Mutating a minibinder against a Sulfurospirillum periplasmic protein

The target is a periplasmic protein from Sulfurospirillum, or possibly one domain of it.

Target sequence: MKILLILLLTLCLYADHDGKKEHHLSKDLSYLELTSEQKEVAKSIIKQFRVDIKAFREFKGKMEDQKEALLTHEVLNEEDLQKINQAISQKSSAIESHFLLQMHNLLTPEQRQKFAHNLEEWEVE

The starting binder is a helical protein of 92 residues: GLEEAFQAALAQIDQRIAQYEKADAAKYQAYKNLKAAVSRYQEQARAMGPNPTKKQRYAIIYQAEDLDDVLLDQDNYNGQRALNRIVAELKQ

In silico complex, binder last:
Amino acid sequence: MKILLILLLTLCLYADHDGKKEHHLSKDLSYLELTSEQKEVAKSIIKQFRVDIKAFREFKGKMEDQKEALLTHEVLNEEDLQKINQAISQKSSAIESHFLLQMHNLLTPEQRQKFAHNLEEWEVE
Amino acid sequence: GLEEAFQAALAQIDQRIAQYEKADAAKYQAYKNLKAAVSRYQEQARAMGPNPTKKQRYAIIYQAEDLDDVLLDQDNYNGQRALNRIVAELKQ
């Protein structure tokens, strides 16, 4: 009874804390109930996705530095800012689209429904 | 908040350490390694102060992502879940 009460109190505290949509680290794939074969492919897909995100973060940092430099100029051209923002968006969209296509090819229709409910966990930032 | 998330994660990890100490040497060592990593993140978080920058918060998040790759390869679902609350709090 004391153990059950402690677990219930802990759950209530974390449920209250998680009142917004929860963003997991998301590499916990247990909700998809993957076969052993699917799991091996999914691990490879996710690891490549994380490699791509690390490279994107470096690229984005360089692009943000260019925007900062532009803001110090006496004349600021909106098109120059748009080109930088478009380059960032193009890379993030490409990484996300490629990852989602690989997962779609891997998953069954039922698994795709479950995966779709968790898409926010895979957003490229 | 964030400190509570660390304390909850470390408590769960300690339970797993106790569970495997005389039952499974490989899992015991894996959870000891996980504890060491999460404890380092907790120390880093405490050093950030009350109003950490996004850069400070994401320095810990990126380390947790690297650790999650290890946990994924180990099929360590419980370890991955222990990190989730910490990462969620750091993204707030």

The target's site combines a positively charged helical face, bearing Lys43, Lys47, Arg50, Lys54 and Arg57, with a loop that includes Leu25 to Asp28. The binder's third helix lies along the charged face, and its fourth meets the loop. Every structure and binding effect here comes from a prediction model and is presumably a fair estimate, but none has been measured.

Each candidate is made from, and compared with, the best design so far, called the reference. Mutations are always in the binder.

1. Q: What happens with D68E and L72Q, both in the third helix? A: The pair is predicted to impair binding greatly. In the reference, Asp68 forms a salt bridge with the target's Arg50 and rests against Leu25 and Lys27, while Leu72 lies against Lys43 and Ile46. The candidate has no reliable pose. Lengthening the acid or making a greasy contact polar could each be responsible.

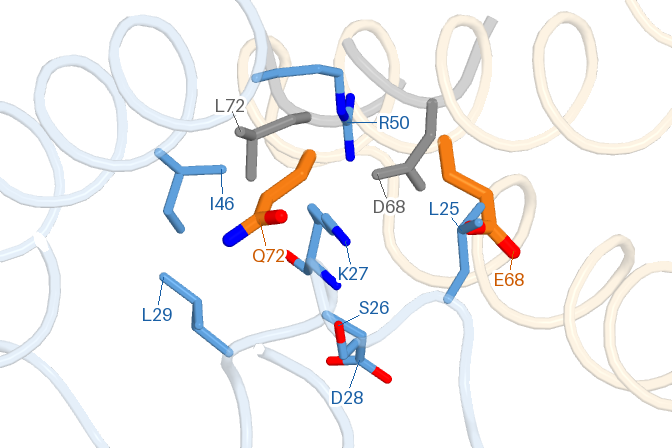
D68E and L72Q overlaid on the earlier pose near target Leu25, Ile46 and Arg50, with old side chains gray, new ones orange and target residues blue. In every panel, a dashed line is a polar contact in that particular model; some don't hold up in repeat predictions, and the text doesn't count them.

2. Q: How does Q80L, in the fourth helix, fare? A: It ranks lower. Gln80 hydrogen-bonds to the backbone of the target's Lys27 and leans on Asp28. Leucine's side chain cannot make that bond, which may be why the model finds no convincing placement.

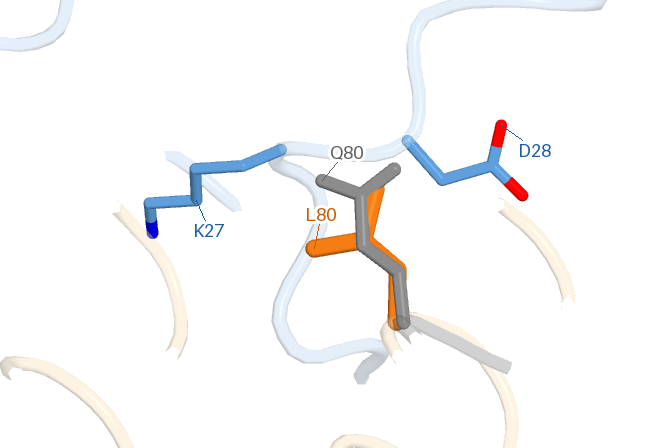
Q80L overlaid on the earlier pose, beside target Lys27 and Asp28.

3. Q: What follows from A25P in the second helix with D69T in the third? A: This candidate is expected to be a stronger binder and becomes the reference. Position 25 has no steady target contact before or after. Thr69 hydrogen-bonds to the target's Arg50, replacing Asp69's salt bridge and packing there. The pose shifts: binder Arg81 gains a hydrogen bond to Ser30, and Asp68 leaves Leu25 and Lys27. Either mutation could account for the gain.

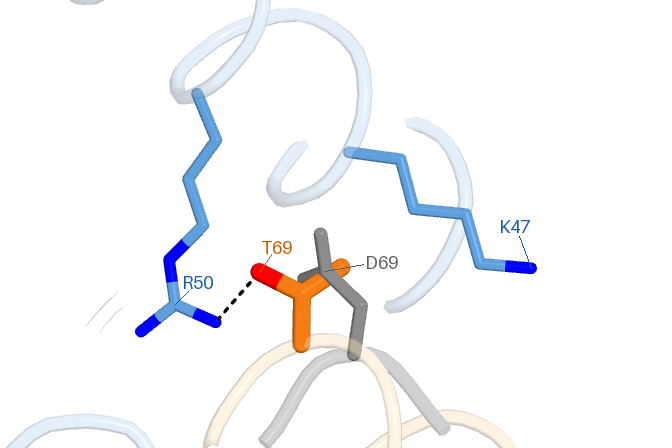
D69T with target Lys47 and Arg50.

4. Q: Does E89K, in the fourth helix, matter? A: It is predicted to improve binding and is carried forward. Neither glutamate nor lysine here touches the target consistently, so the contacts do not explain the result.

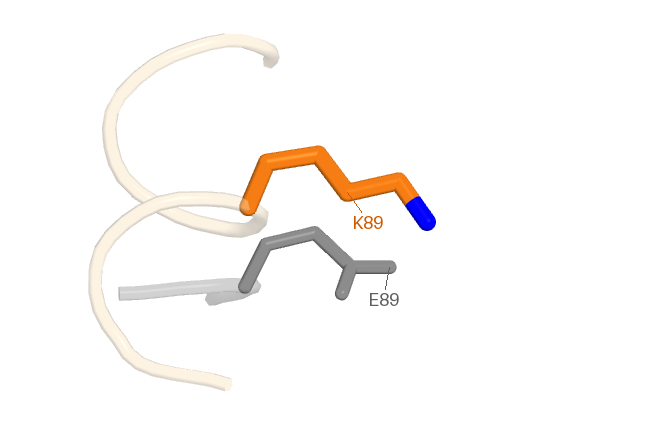
E89K, with no target residue near enough to draw.

5. Q: What of E65W in the third helix with Q80R in the fourth? A: The candidate ranks far lower. Trp65 lies against the target's Arg50 and Ile53, giving up Glu65's salt bridge with Arg57. Arg80 keeps Gln80's contact with Asp28 and adds a hydrogen bond to its backbone. The pose moves, and although new contacts form, the binder's Asp66 loses Lys54, Thr69 loses Arg50 and Leu72 loses Ile46. The new contacts apparently cannot make up for this disruption along the helix.

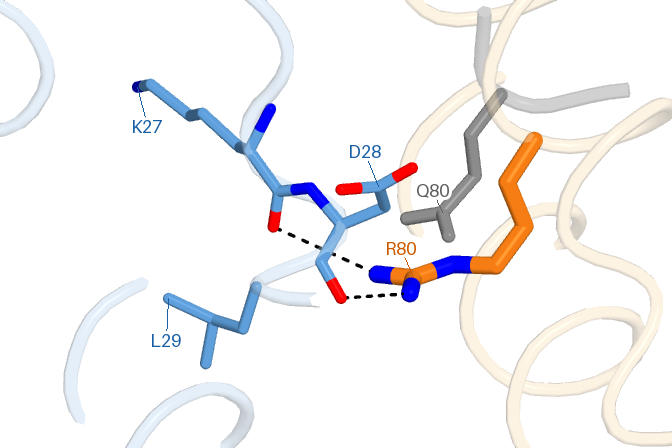
Q80R with target Lys27, Asp28 and Leu29.

6. Q: What does D68P do in the third helix? A: A much weaker binder is expected, and no dependable pose emerges. Proline removes the charge that pairs Asp68 with the target's Arg50. It also lacks a backbone amide hydrogen, so it may distort the helix.

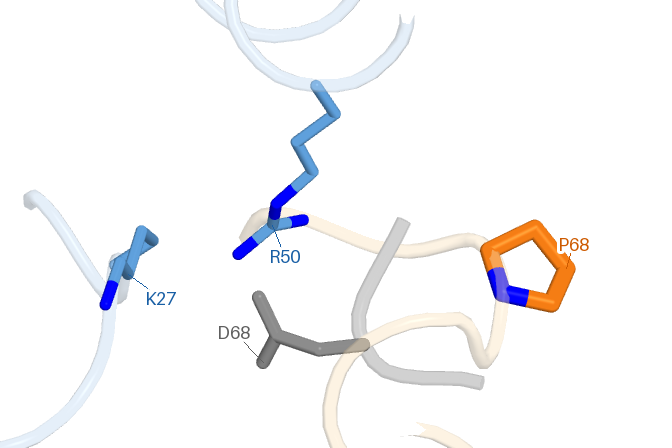
D68P overlaid on the earlier pose, near target Lys27 and Arg50.

7. Q: How does Y77H, in the fourth helix, compare? A: It ranks about level, and the reference keeps tyrosine. Both rings sit against the target's Asp28 and Ser30. In a shifted pose, histidine hydrogen-bonds to Asp28, whereas tyrosine bonds to Lys39, which looks like an even exchange.

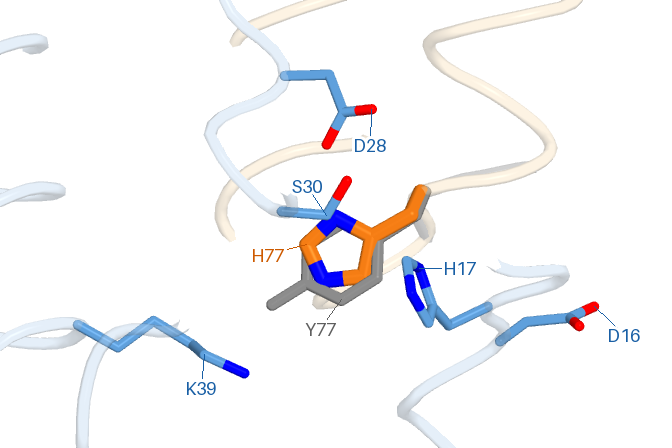
Y77H with the old binder overlaid on the new pose, near target Asp28, Ser30 and Lys39.

8. Q: What is the effect of N84S, in the fourth helix? A: It ranks higher and becomes the reference. Ser84 keeps Asn84's contact with the target's Ser26 and adds a hydrogen bond to the backbone of Leu25. As the pose adjusts, binder Arg16 forms a salt bridge with target Asp18, and binder Tyr20 hydrogen-bonds to target Asp16. A smaller side chain may let the loop settle better against the helix.

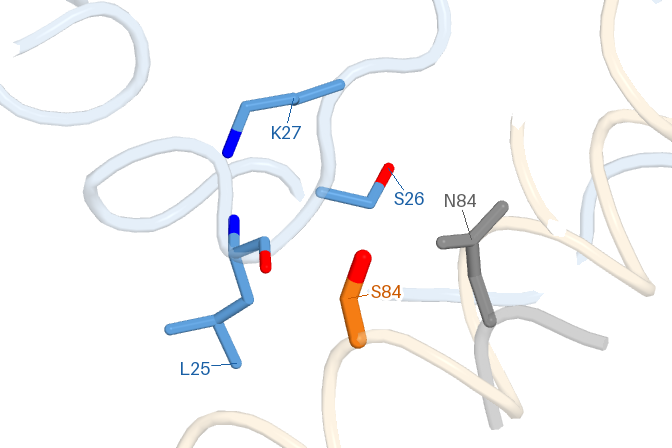
N84S with target Leu25, Ser26 and Lys27.

9. Q: What about Q80N and K91A, both in the fourth helix? A: Together they are predicted to impair binding severely. In the reference, Gln80 rests on the target's Asp28 and Lys91 forms a salt bridge with Glu125. The candidate cannot be placed with confidence, and the shorter amide cannot be judged apart from the lost charge.

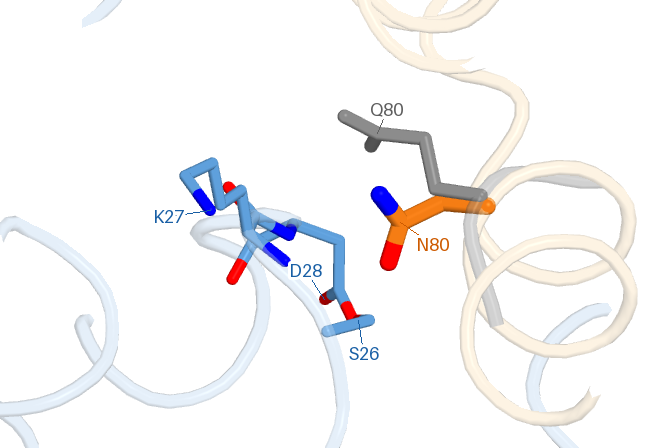
Q80N overlaid on the earlier pose, beside target Ser26, Lys27 and Asp28.

10. Q: Where do Y20M in the first helix and R81L in the fourth lead? A: They lead to a far lower rank. Met20 loses Tyr20's hydrogen bond to the target's Asp16. Arg81 lies against Asp28 and bonds to the backbone of target Lys20, whereas Leu81 only grazes Leu13. The pose shifts, and the binder's Arg16, Tyr77 and Gln80 lose contacts too, though Tyr77 and Val87 gain others. Both mutations remove polar links, so either may be at fault.

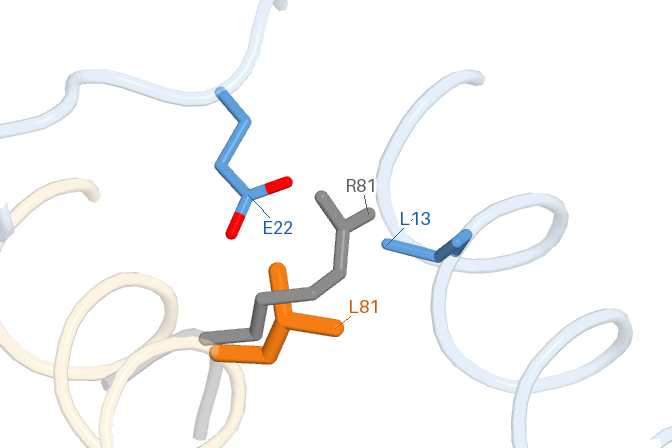
R81L with the old binder overlaid on the new pose, near target Leu13 and Glu22.

11. Q: How does R81F do on its own? A: It is expected to bind much more weakly, and its pose is uncertain. Phenylalanine offers neither a positive charge beside the target's Asp28 nor a hydrogen bond to the Lys20 backbone. This suggests that the position needs arginine's polar end.

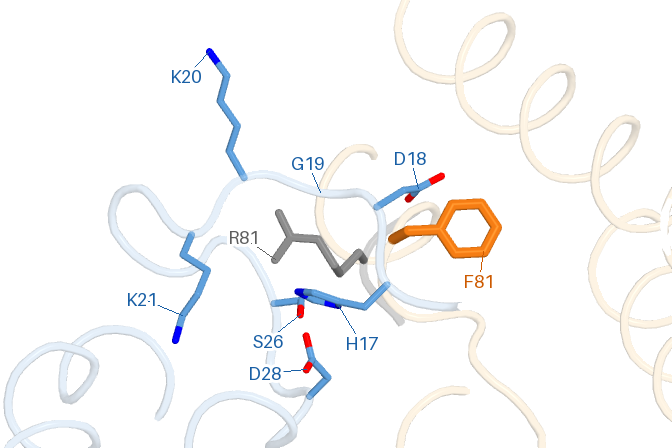
R81F overlaid on the earlier pose, near target Asp18, Lys20 and Asp28.

12. Q: What does L72Y bring to the third helix? A: Predicted binding falls sharply, with no trustworthy pose. Leu72 fits against the target's Ile46 and Lys43, whose long side chain is partly hydrocarbon. Tyrosine is probably too bulky or too polar for that space.

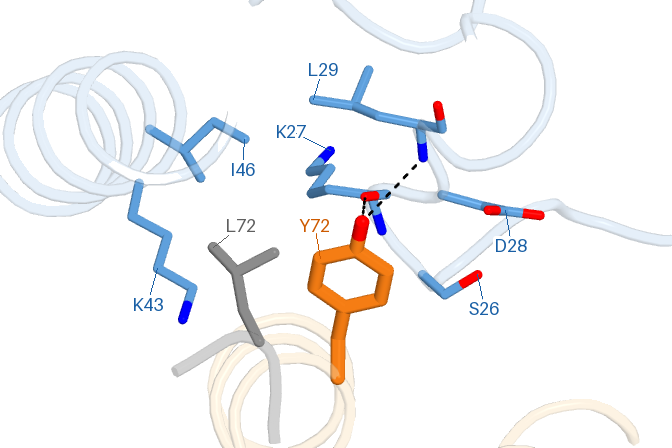
L72Y with target Leu29, Lys43 and Ile46.

13. Q: What comes of R16K in the first helix with D75Q in the loop before the fourth? A: The pair ranks far lower. The reference has salt bridges from Arg16 to the target's Asp18 and from Asp75 to Lys43, but the candidate's placement is unreliable. Lysine keeps its charge while glutamine is neutral, making D75Q the likelier cause, though it is not tested alone.

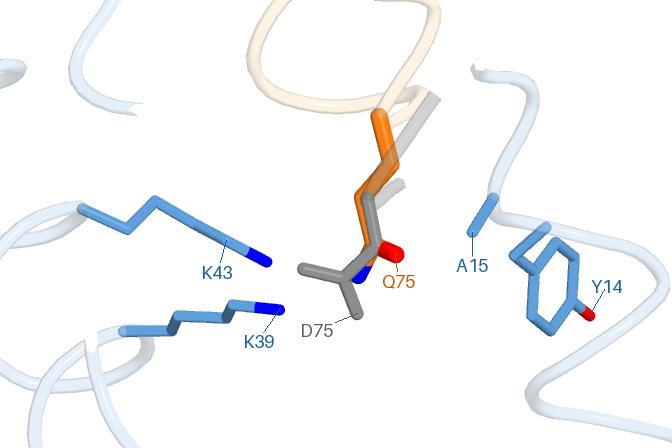
D75Q with target Tyr14, Lys39 and Lys43.

14. Q: What about R16M alone? A: Predicted binding is essentially unchanged, and the reference stays. Met16 has no steady target contact, so the salt bridge to Asp18 disappears. The shifted pose also loses the hydrogen bonds from binder Tyr20 and Ser84. These links therefore seem dispensable.

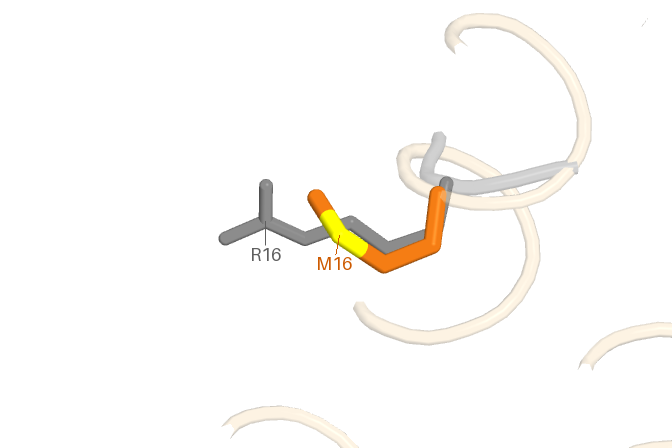
R16M with the old binder overlaid on the new pose and no target residue near enough to draw.

15. Q: What does D68E do without L72Q? A: It is predicted to impair binding heavily, leaving no credible pose. Glutamate keeps the charge that Asp68 presents to the target's Arg50 but is one carbon longer. Reach and fit thus appear to matter here, beyond charge alone.

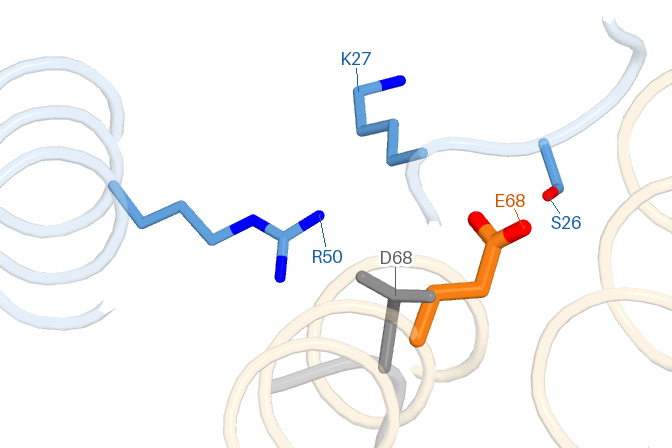
D68E overlaid on the earlier pose, near target Ser26, Lys27 and Arg50.

16. Q: How does Q80L fare in the current reference? A: It ranks far lower, again without a secure placement. Gln80 now rests on the target's Asp28 without the earlier bond to Lys27, so that bond cannot be the whole explanation. A branched, greasy side chain may simply suit this polar loop poorly.

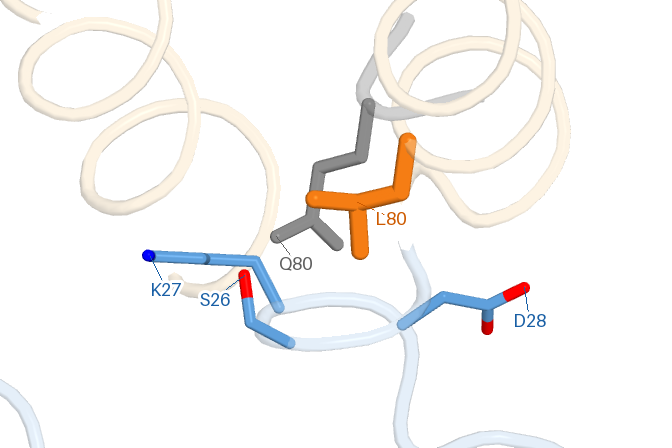
Q80L with target Ser26, Lys27 and Asp28.

17. Q: What happens when Q80M joins N76K, in the loop before the fourth helix? A: A far weaker binder is expected, and the model settles on no firm pose. Asn76 only brushes the target's Asp16, while Gln80 contacts Asp28. Losing glutamine's amide would fit the earlier results, but the added lysine could also contribute.

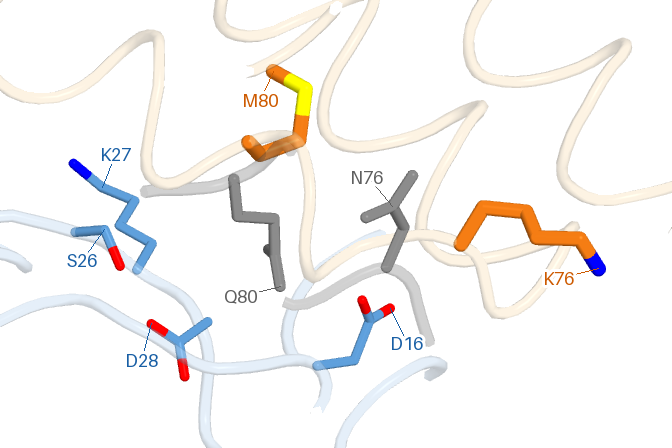
Q80M and N76K overlaid on the earlier pose, near target Asp16, Lys27 and Asp28.

18. Q: What is the result of R16H in the first helix with S84A in the fourth? A: The pair is predicted to improve binding and becomes the reference. Ala84 nestles against the target's Leu25 and Ser26, giving up serine's hydrogen bond to the Leu25 backbone. His16 makes no steady contact, and the shifted pose loses the links to target Asp18 and Asp16. Since R16M changes little, alanine's compact fit is a plausible cause, although histidine may contribute.

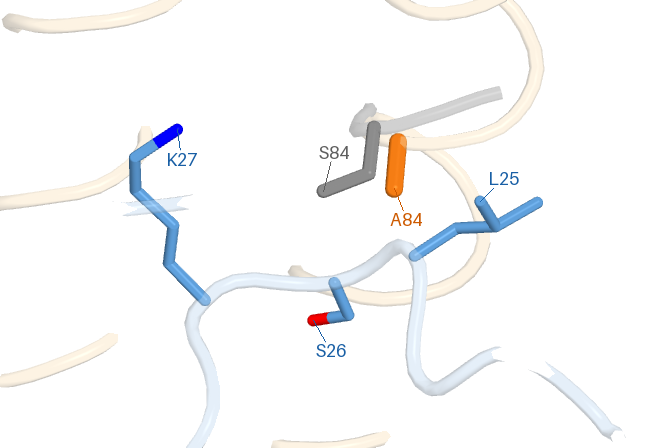
S84A with target Leu25, Ser26 and Lys27.

19. Q: How do D68L in the third helix and Y77D in the fourth compare? A: The candidate ranks much lower and has no well-defined pose. Leucine cannot keep Asp68's salt bridge with the target's Arg50. Aspartate removes the ring that lies on Asp28 and Ser30 and bonds to Lys39, and it may repel Asp28. Their separate effects are unknown.

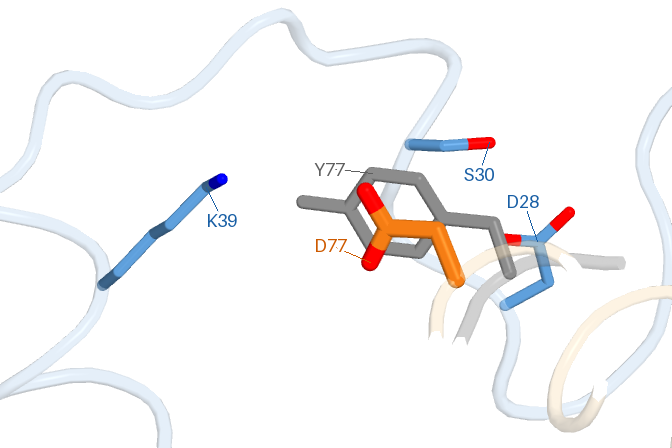
Y77D with target Asp28, Ser30 and Lys39.

The best design is candidate 18, which carries R16H, A25P, D69T, N84A and E89K relative to the start. It ranks far above the starting design, and its interface is predicted with confidence.

Final sequence: GLEEAFQAALAQIDQHIAQYEKADPAKYQAYKNLKAAVSRYQEQARAMGPNPTKKQRYAIIYQAEDLDTVLLDQDNYNGQRALARIVAKLKQ

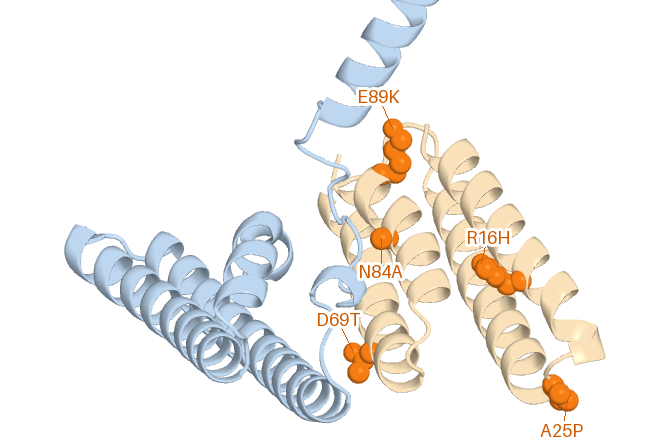
The final complex, with the target pale blue, the binder pale orange and side chains that differ from the start as orange spheres.

Along the target's charged helix, the predictions favor a row of binder acids: Glu65 facing Arg57, Asp66 facing Lys54, Asp68 facing Arg50, Asp73 facing Lys47 and Asp75 facing Lys43. Position 68 is especially sensitive, preferring aspartate even to glutamate. Between the acids, the best design has neutral Thr69 bonding to Arg50 and medium-sized, hydrophobic Leu72 against Lys43 and Ile46, while Tyr62 rests on Arg57.

At the target's loop, the predictions favor a polar ring, tyrosine or histidine, at binder position 77, with Gln80 and Arg81 beside Asp28. Position 84 does best with a small side chain against Leu25 and Ser26. Away from the interface, Lys89 is favored for unexplained reasons, and Pro25 is supported only alongside Thr69. The salt bridge from binder position 16 appears optional.

The predictions argue against replacing Asp68, putting tyrosine at 72 or placing hydrophobic side chains at 80 and 81. Removing the acids at 65 and 75 also looks risky, though each is tested only with another mutation.